Engineer: This site mixes greasy side chains with charged groups and exposed backbone, so a binder has to cover the first without leaving the others short of polar partners. The target is a 4-Cys prefix domain-containing protein from an unclassified Nostoc, possibly just one domain of it.

Target sequence: MTYCINPHCPKPVDPANVNNPICRNCGSEILLQGRYRVIKQLGQGGFGNTFEVDECGKTKVLKVLTEKNPKAIELFQQEAKVLSQLNSVGIPKVEPDGYFTVLPKNSSVPLHCLAMEKIEGVNKA

Starting minibinder, 76 residues: DEREEEIEDLILFVGMFEETPEDIRRQGDPSSPRVKRVLRSFRRFFERRIRRAYRKYGDSEKLERLERRVRRFFSQ

The two are predicted to dock like this:
Amino acid sequence: MTYCINPHCPKPVDPANVNNPICRNCGSEILLQGRYRVIKQLGQGGFGNTFEVDECGKTKVLKVLTEKNPKAIELFQQEAKVLSQLNSVGIPKVEPDGYFTVLPKNSSVPLHCLAMEKIEGVNKA
Amino acid sequence: DEREEEIEDLILFVGMFEETPEDIRRQGDPSSPRVKRVLRSFRRFFERRIRRAYRKYGDSEKLERLERRVRRFFSQ
Repeated sequence: MTYCINPHCPKPVDPANVNNPICRNCGSEILLQGRYRVIKQLGQGGFGNTFEVDECGKTKVLKVLTEKNPKAIELFQQEAKVLSQLNSVGIPKVEPDGYFTVLPKNSSVPLHCLAMEKIEGVNKA
Repeated sequence: DEREEEIEDLILFVGMFEETPEDIRRQGDPSSPRVKRVLRSFRRFFERRIRRAYRKYGDSEKLERLERRVRRFFSQ
């Protein structure tokens, strides 16, 4: 399973992309930073989308800002900085390089991304 | 007013940041001790930021509403 995070991609879920670092439909990265393969969408909020990603066999969450307001971008960067500096038990870990941007193919508008630890609960029937 | 703008920025920041614990709650088992601990940590973090804003800017109806929103969000 794979997902193209370009919000303007005409076919973000396409089996043809499963082992491809580049989306066959829009040309945007699927293997982000050479590190994060986007697997599926987990949620859609008022400010952004969240995705499950794989980093060399380790599952993480990727938050992608869809709001384009410069203040929202500034505060998103602040969220990334806050999470990367916290050492509190219970706060999802964000590495110092967990914030990054991705430029979709033929776009001058970057996507703002934040990779973080996936918090897993034990679901037993 | 610069004070009011900074309070509005805090409201926006909390609203954006709240989507992280919302995703965790949606994906995890709400009875899991790990999920409960994470949600408590986020609640404490937001409450500290709001308390800091009260100390810096004084009483505000907007901060009171934000505090109630945070409590309601984490009481589910």

Analyst: The binder meets that surface mainly through its first two helices. Every structure and outcome here is a computed prediction, plausible but unverified by measurement.

Engineer: Would Phe13→Leu, in the first helix, make the binder better?

Analyst: Probably not; it looks worse. The ring lies against the target's Leu75, Gln78 and Glu79, and the smaller leucine may cover that helical surface less well. The variant has no reliable placement on the target, and the start remains the running best.

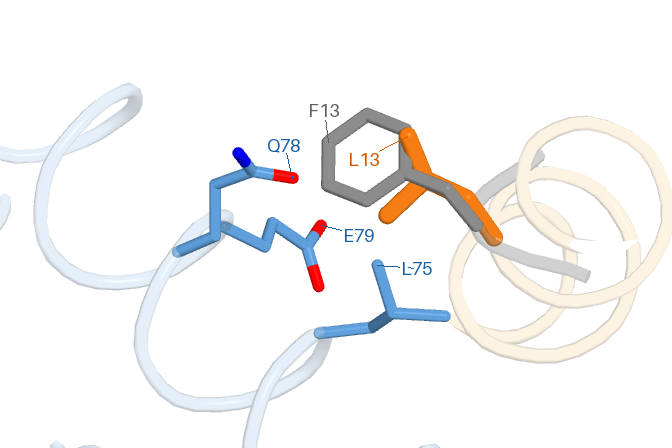
Phe13→Leu beside target Leu75, Gln78 and Glu79, with the old side chain gray, the new one orange and target residues blue. The close-ups each come from a single predicted structure, whose polar contacts are dashed; only those that persist from model to model count as bonds in the text.

Engineer: Would Ile24→Val with Arg34→Lys hurt how this binder sticks to the target?

Analyst: No, no real effect is predicted. Both positions, one on each interface helix, still touch target Ile119. Lysine loses arginine's salt bridge to target Glu117, which suggests the bridge is dispensable in this pairing. Neither replacement is kept.

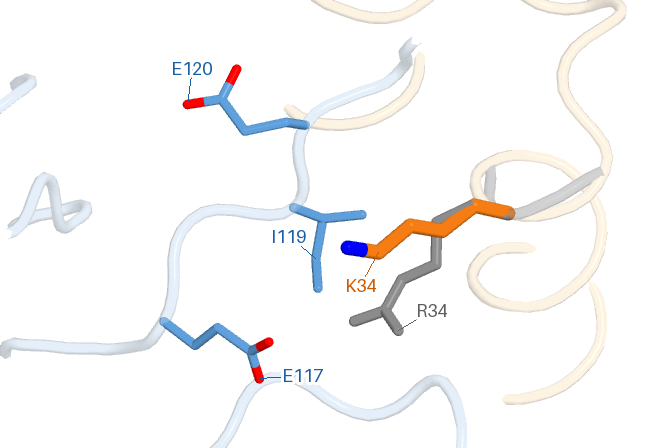
Arg34→Lys near target Glu117, Ile119 and Glu120.

Engineer: Does Leu12→Met with Ile24→Gln give better predicted affinity than the running best has?

Analyst: No, poorer affinity is expected. From the first helix, Leu12 meets target Phe47 and Leu75, while Ile24 meets target Ile119. A polar amide may suit that last contact badly, but the new contacts are uncertain and the two effects can't be separated.

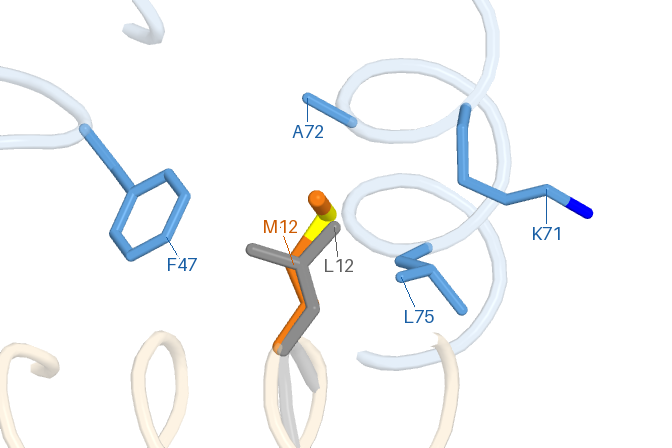
Leu12→Met among target Phe47, Lys71, Ala72 and Leu75.

Engineer: Would Glu19→Lys improve the binder?

Analyst: Probably not; it looks far worse. Glu19, on the first helix, rests against a target loop and hydrogen-bonds to its backbone at Gly46 and Phe47. A carboxylate can accept bonds from backbone NH groups and lysine's charged amine cannot, which may be why the variant finds no dependable fit.

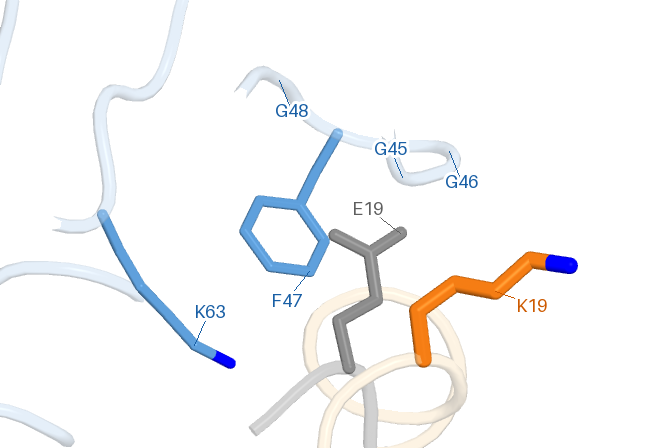
Glu19→Lys by target Gly45, Gly46, Phe47, Gly48 and Lys63.

Engineer: Would Ser31→Arg with Ser75→Ala weaken binding?

Analyst: No, the prediction shows little difference. Binder position 31 lies in a loop and 75 in the third helix, and neither holds a consistent contact with the target before or after. The running best stays the same.

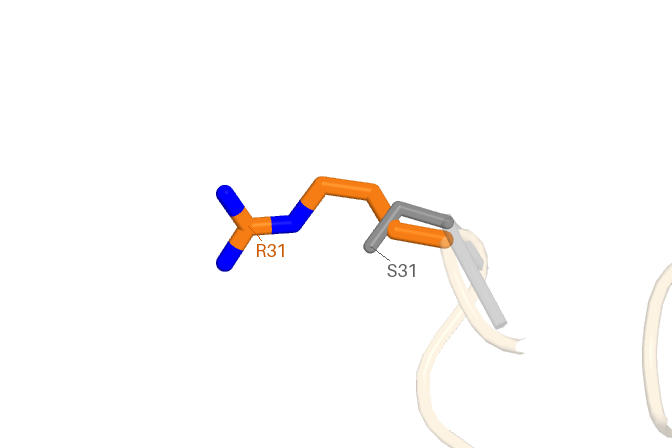
Ser31→Arg, with no target residue near enough to draw.

Engineer: Does Arg26→Leu with Gln27→Trp raise the expected affinity?

Analyst: No, it comes out far poorer. At the end of the first helix, Arg26 grazes target Leu42 and Gly43, and Gln27 leans on that same leucine. Tryptophan may be too bulky there, or the arginine may matter; without a trustworthy bound structure, both remain possible.

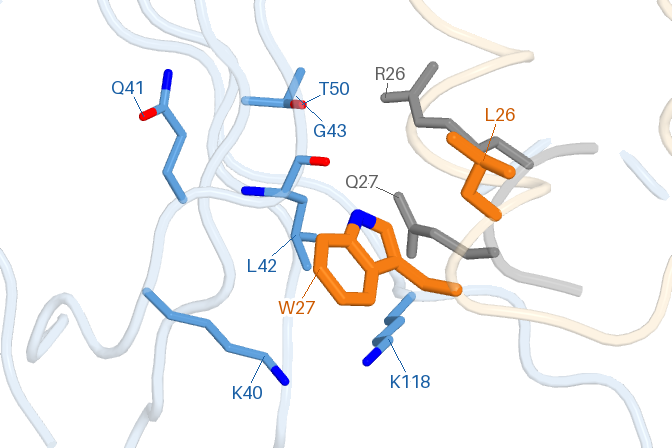
Arg26→Leu and Gln27→Trp laid onto the earlier design's pose, near target Leu42, Gly43 and Thr50.

Engineer: Would Phe13→Ile with Asp29→Ile make a better binder?

Analyst: Probably not; it looks much worse, and its placement is uncertain. Like leucine, isoleucine may fail to replace the ring's broad contact with target Leu75, Gln78 and Glu79. The binder's Asp29 only brushes target Asn123, though making that loop residue greasy could also cost something.

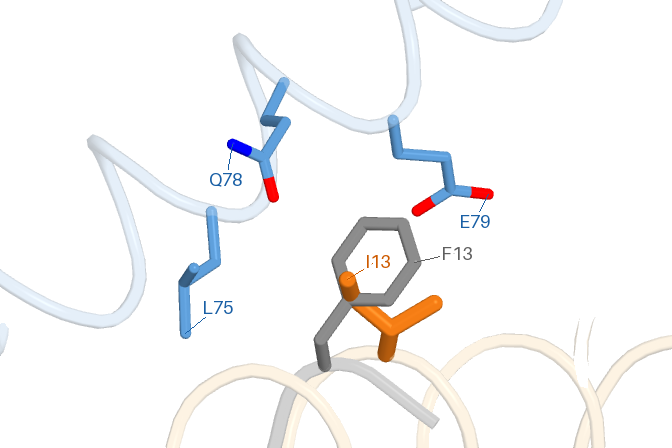
Phe13→Ile overlaid on the earlier pose, beside target Leu75, Gln78 and Glu79.

Engineer: Would Asp9→Thr with Phe42→Leu hurt the binder's hold?

Analyst: Yes, it's predicted to hurt badly. Asp9 in the first helix forms a salt bridge with target Lys71, and Phe42 in the second covers target Ile91 and Pro92. The variant gives up both a charge and a ring, and either loss could explain why it has no clear bound position.

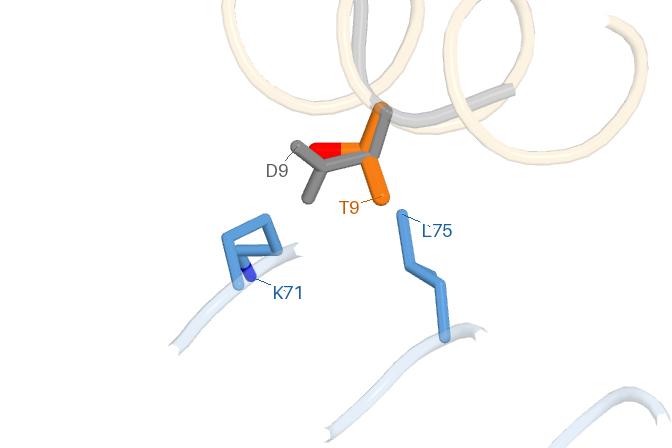
Asp9→Thr overlaid on the earlier pose, near target Lys71 and Leu75.

Engineer: Does Glu19→Leu with Val38→Asn give better modelled affinity?

Analyst: No, far poorer. Leucine cannot make glutamate's hydrogen bonds to the backbone of target Gly46 and Phe47. On the second helix, asparagine puts an amide where valine touches target Gly90 and Ile119. The lost bonds are a plausible cause, but neither change is isolated and the new contacts are unresolved.

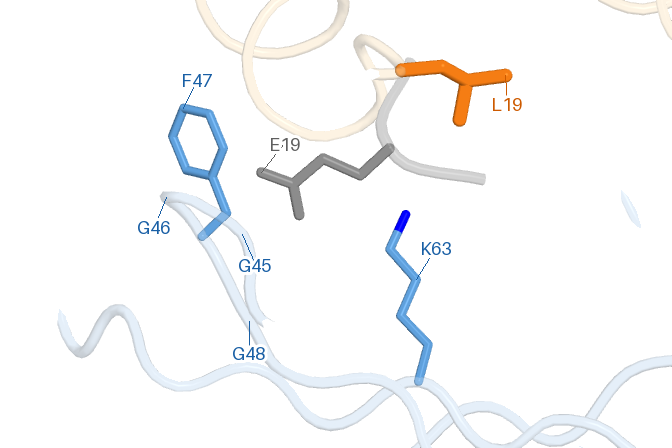
Glu19→Leu overlaid on the earlier pose, by target Gly45, Gly46 and Phe47.

Engineer: Would Phe17→Met make the binder better?

Analyst: Probably, yes. This first-helix ring contacts target Glu79, Val82 and Leu83; methionine keeps Glu79 and Leu83 and lets Val82 go. A flexible, still hydrophobic chain may fit more comfortably, though the contacts alone don't explain the gain. This variant becomes the running best.

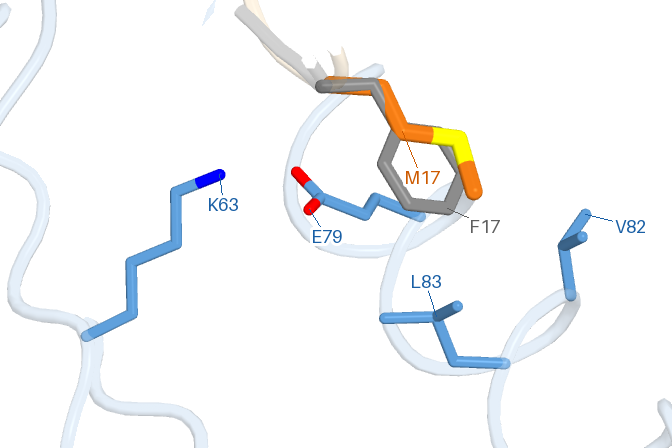
Phe17→Met among target Lys63, Glu79, Val82 and Leu83.

Engineer: Would Met17→Asn with Arg34→Ile hurt how it sticks?

Analyst: Yes, a large loss is predicted. Short, polar asparagine seems a poor substitute for methionine against target Leu83, and isoleucine cannot form Arg34's salt bridge with target Glu117. That bridge looks dispensable in the lysine variant, so suspicion leans toward position 17, but no reliable structure settles it.

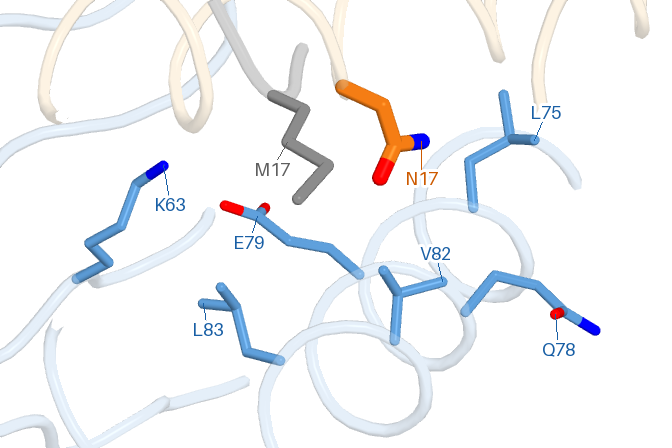
Met17→Asn near target Glu79, Val82 and Leu83.

Engineer: Does Gly28→Glu with Val38→Ser give better computed affinity than the running best has?

Analyst: Yes, better affinity is predicted. In the binder's loop, glycine hardly reaches target Gly121, whereas glutamate hydrogen-bonds to its backbone and lies against target Glu120. Ser38 gives up valine's contact with target Ile119 but stays against target Gly90 and bonds to its backbone. Elsewhere, binder Glu5 gains a salt bridge to target Lys71, and binder Phe13 leaves target Leu75. Either new hydrogen bond could contribute, and both replacements carry forward.

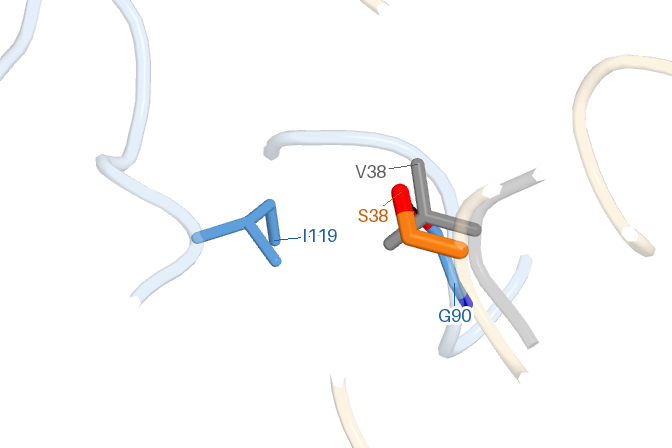
Val38→Ser beside target Gly90 and Ile119.

Engineer: Would Ile24→Val alone improve this design?

Analyst: Probably not; it looks far worse. Valine still touches target Ile119, but binder Glu5 loses its bridge to target Lys71, and binder Gln27 loses a hydrogen bond to target Leu42's backbone. Perhaps the shorter side chain shifts how the helix sits. Its harmless showing alongside Lys34 in the starting design suggests the effect depends on the surrounding sequence.

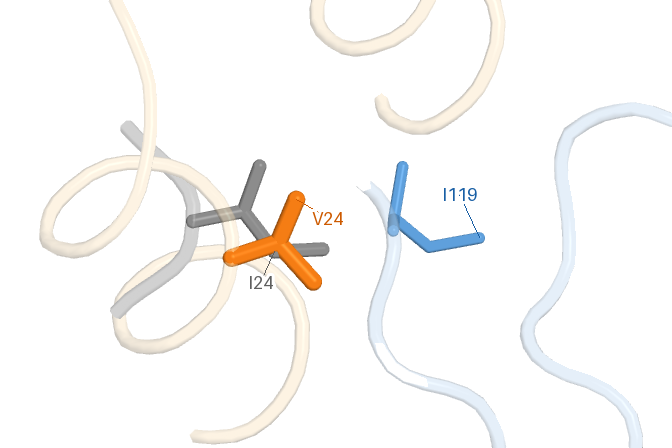
Ile24→Val against target Ile119.

Engineer: Would Asp9→Gln with Arg26→Phe weaken binding?

Analyst: Yes, severely, according to the prediction. Asp9 touches target Leu75 and pairs with target Lys71, a charge pairing that neutral glutamine cannot supply. Arg26 only skims target Leu42, Gly43 and Gln44. The variant can't be placed reliably, and either replacement might be responsible.

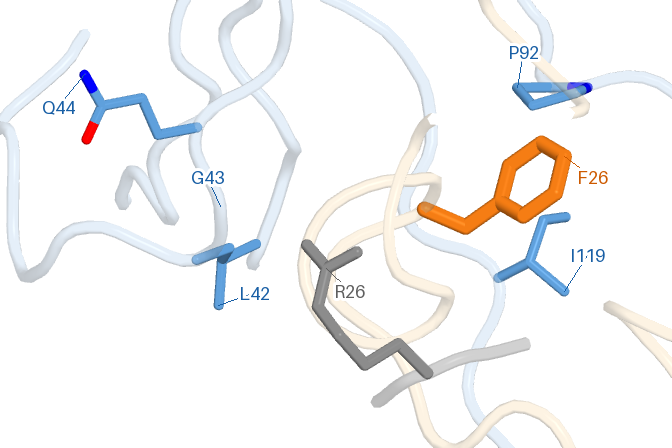
Arg26→Phe overlaid on the earlier pose, near target Leu42, Gly43 and Gln44.

Engineer: Does Arg26→Thr with Gln27→His raise the predicted affinity?

Analyst: No, it falls a long way, with no clear bound arrangement. Histidine's ring may be unable to reproduce glutamine's hydrogen bond to target Leu42's backbone. Losing Arg26 again accompanies a large drop, which its slight contacts don't explain, but here too it changes alongside another residue.

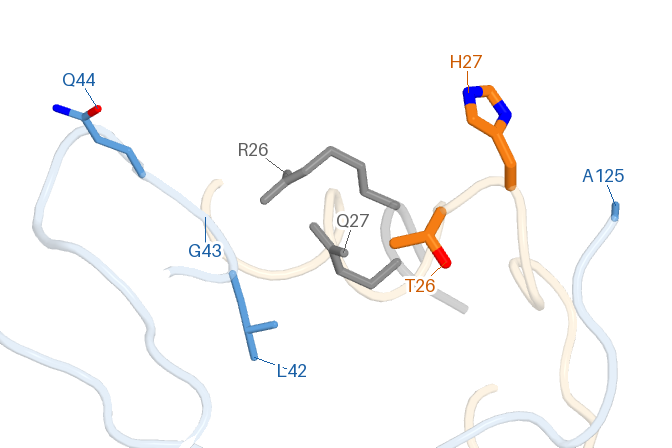
Arg26→Thr and Gln27→His overlaid on the earlier pose, by target Leu42, Gly43 and Gln44.

Engineer: Would Leu12→Met with Ile24→Thr make the binder better?

Analyst: Probably not; it looks much worse. Methionine preserves the greasy character facing target Phe47 and Leu75, while threonine offers target Ile119 a smaller, more polar partner. Given valine's result on this same running best, position 24 is the likelier cause, although the new contacts are uncertain.

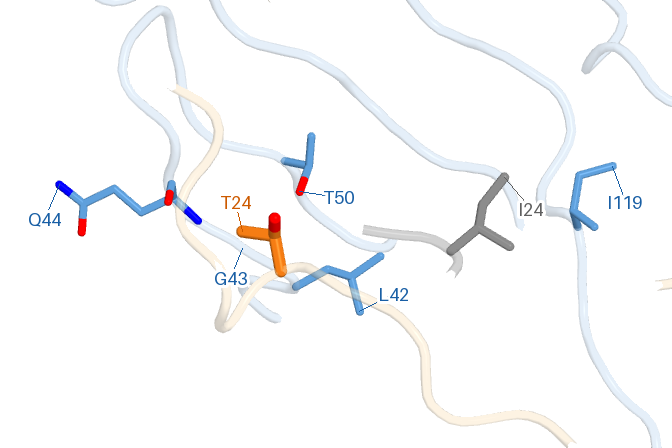
Ile24→Thr overlaid on the earlier pose, near target Leu42, Thr50 and Ile119.

Engineer: Would Met16→Leu with Gln27→Asn hurt how the binder sticks?

Analyst: No, it's predicted to help, actually. In the first helix, Leu16 keeps methionine's contacts with target Phe47, Ala72 and Leu75, and its backbone still bonds to target Lys63, though it no longer reaches target Phe76. Asn27 holds the bond to target Leu42's backbone with a shorter amide. Binder Leu12 also gains contact with target Lys71 and Ala72, so the helix may sit more snugly. Neither replacement can take sole credit, and both enter the running best.

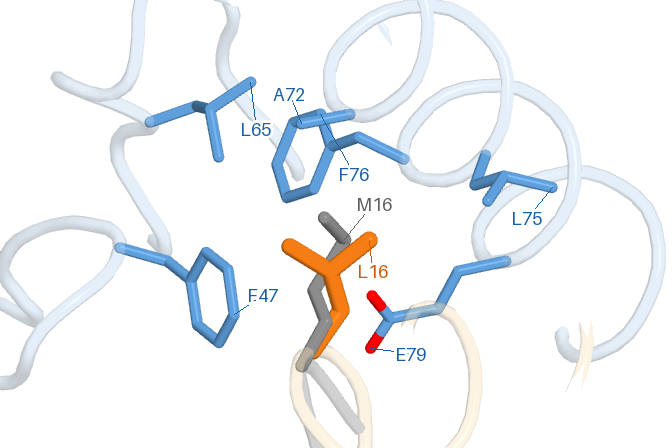
Met16→Leu among target Phe47, Ala72, Leu75 and Phe76.

Engineer: Does Leu12→Met alone give better expected affinity than the running best has?

Analyst: No, about equal in the prediction. Methionine meets the same target residues as leucine, Phe47, Lys71, Ala72 and Leu75, while binder Leu16 loses touch with target Ala72. This points toward position 24 as the trouble in the earlier Met12 pairs, although their backgrounds differ. Leu12 stays.

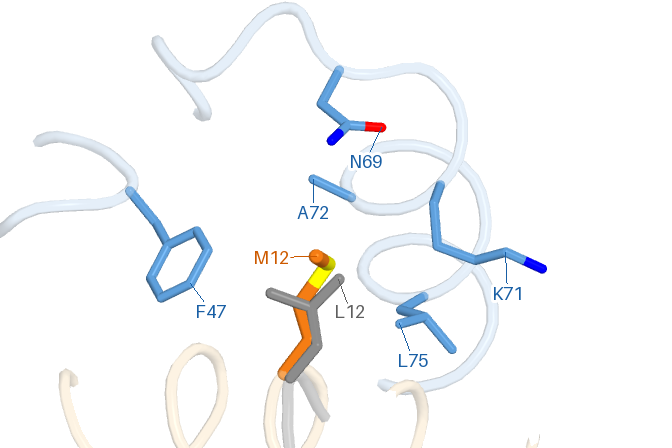
Leu12→Met beside target Phe47, Lys71, Ala72 and Leu75.

Engineer: Which design is best overall?

Analyst: The one carrying Met16→Leu, Phe17→Met, Gln27→Asn, Gly28→Glu and Val38→Ser. It is predicted to be far better than the start, with a confidently modelled interface.

Its sequence: DEREEEIEDLILFVGLMEETPEDIRRNEDPSSPRVKRSLRSFRRFFERRIRRAYRKYGDSEKLERLERRVRRFFSQ

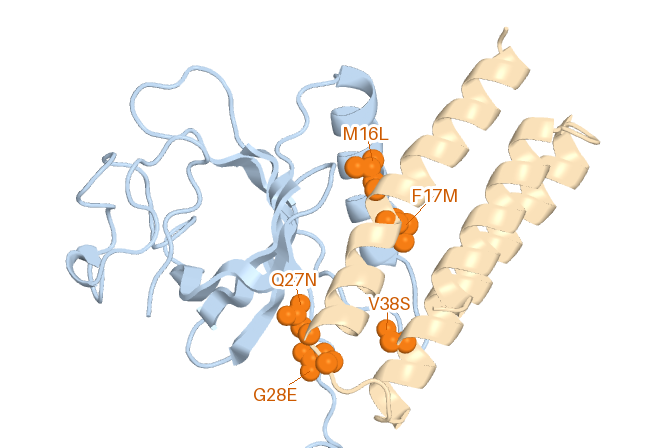
The whole final complex, with the target pale blue, the binder pale orange and side chains that differ from the start as orange spheres.

Engineer: So what does this target want from a binder?

Analyst: The predictions favor a hydrophobic face on the binder's first helix: leucine or methionine at 12 and leucine at 16 by target Phe47 and Leu75, phenylalanine at 13, methionine at 17 by target Leu83, and isoleucine at 24 against target Ile119. On the second helix, Phe42 covers target Ile91 and Pro92, and Phe45, never varied, covers target Val82 and Leu86.

Around these, they favor polar groups that bond to the target's backbone: binder Glu19 to Gly46 and Phe47, Asn27 to Leu42, Glu28 to Gly121, and Ser38 to Gly90. The binder's acidic Glu5 and Asp9 pair with target Lys71, and its untested Thr20 and Asp23 hydrogen-bond to target Lys63 and Thr50, respectively.

The clearest things to avoid are a positive charge at binder position 19, an aliphatic substitute for the ring at 13, and a smaller or polar residue at 24. With less certainty, because the evidence comes from paired replacements, the predictions also disfavor a polar residue at 17, a ring at 27, and giving up Asp9, Arg26 or Phe42.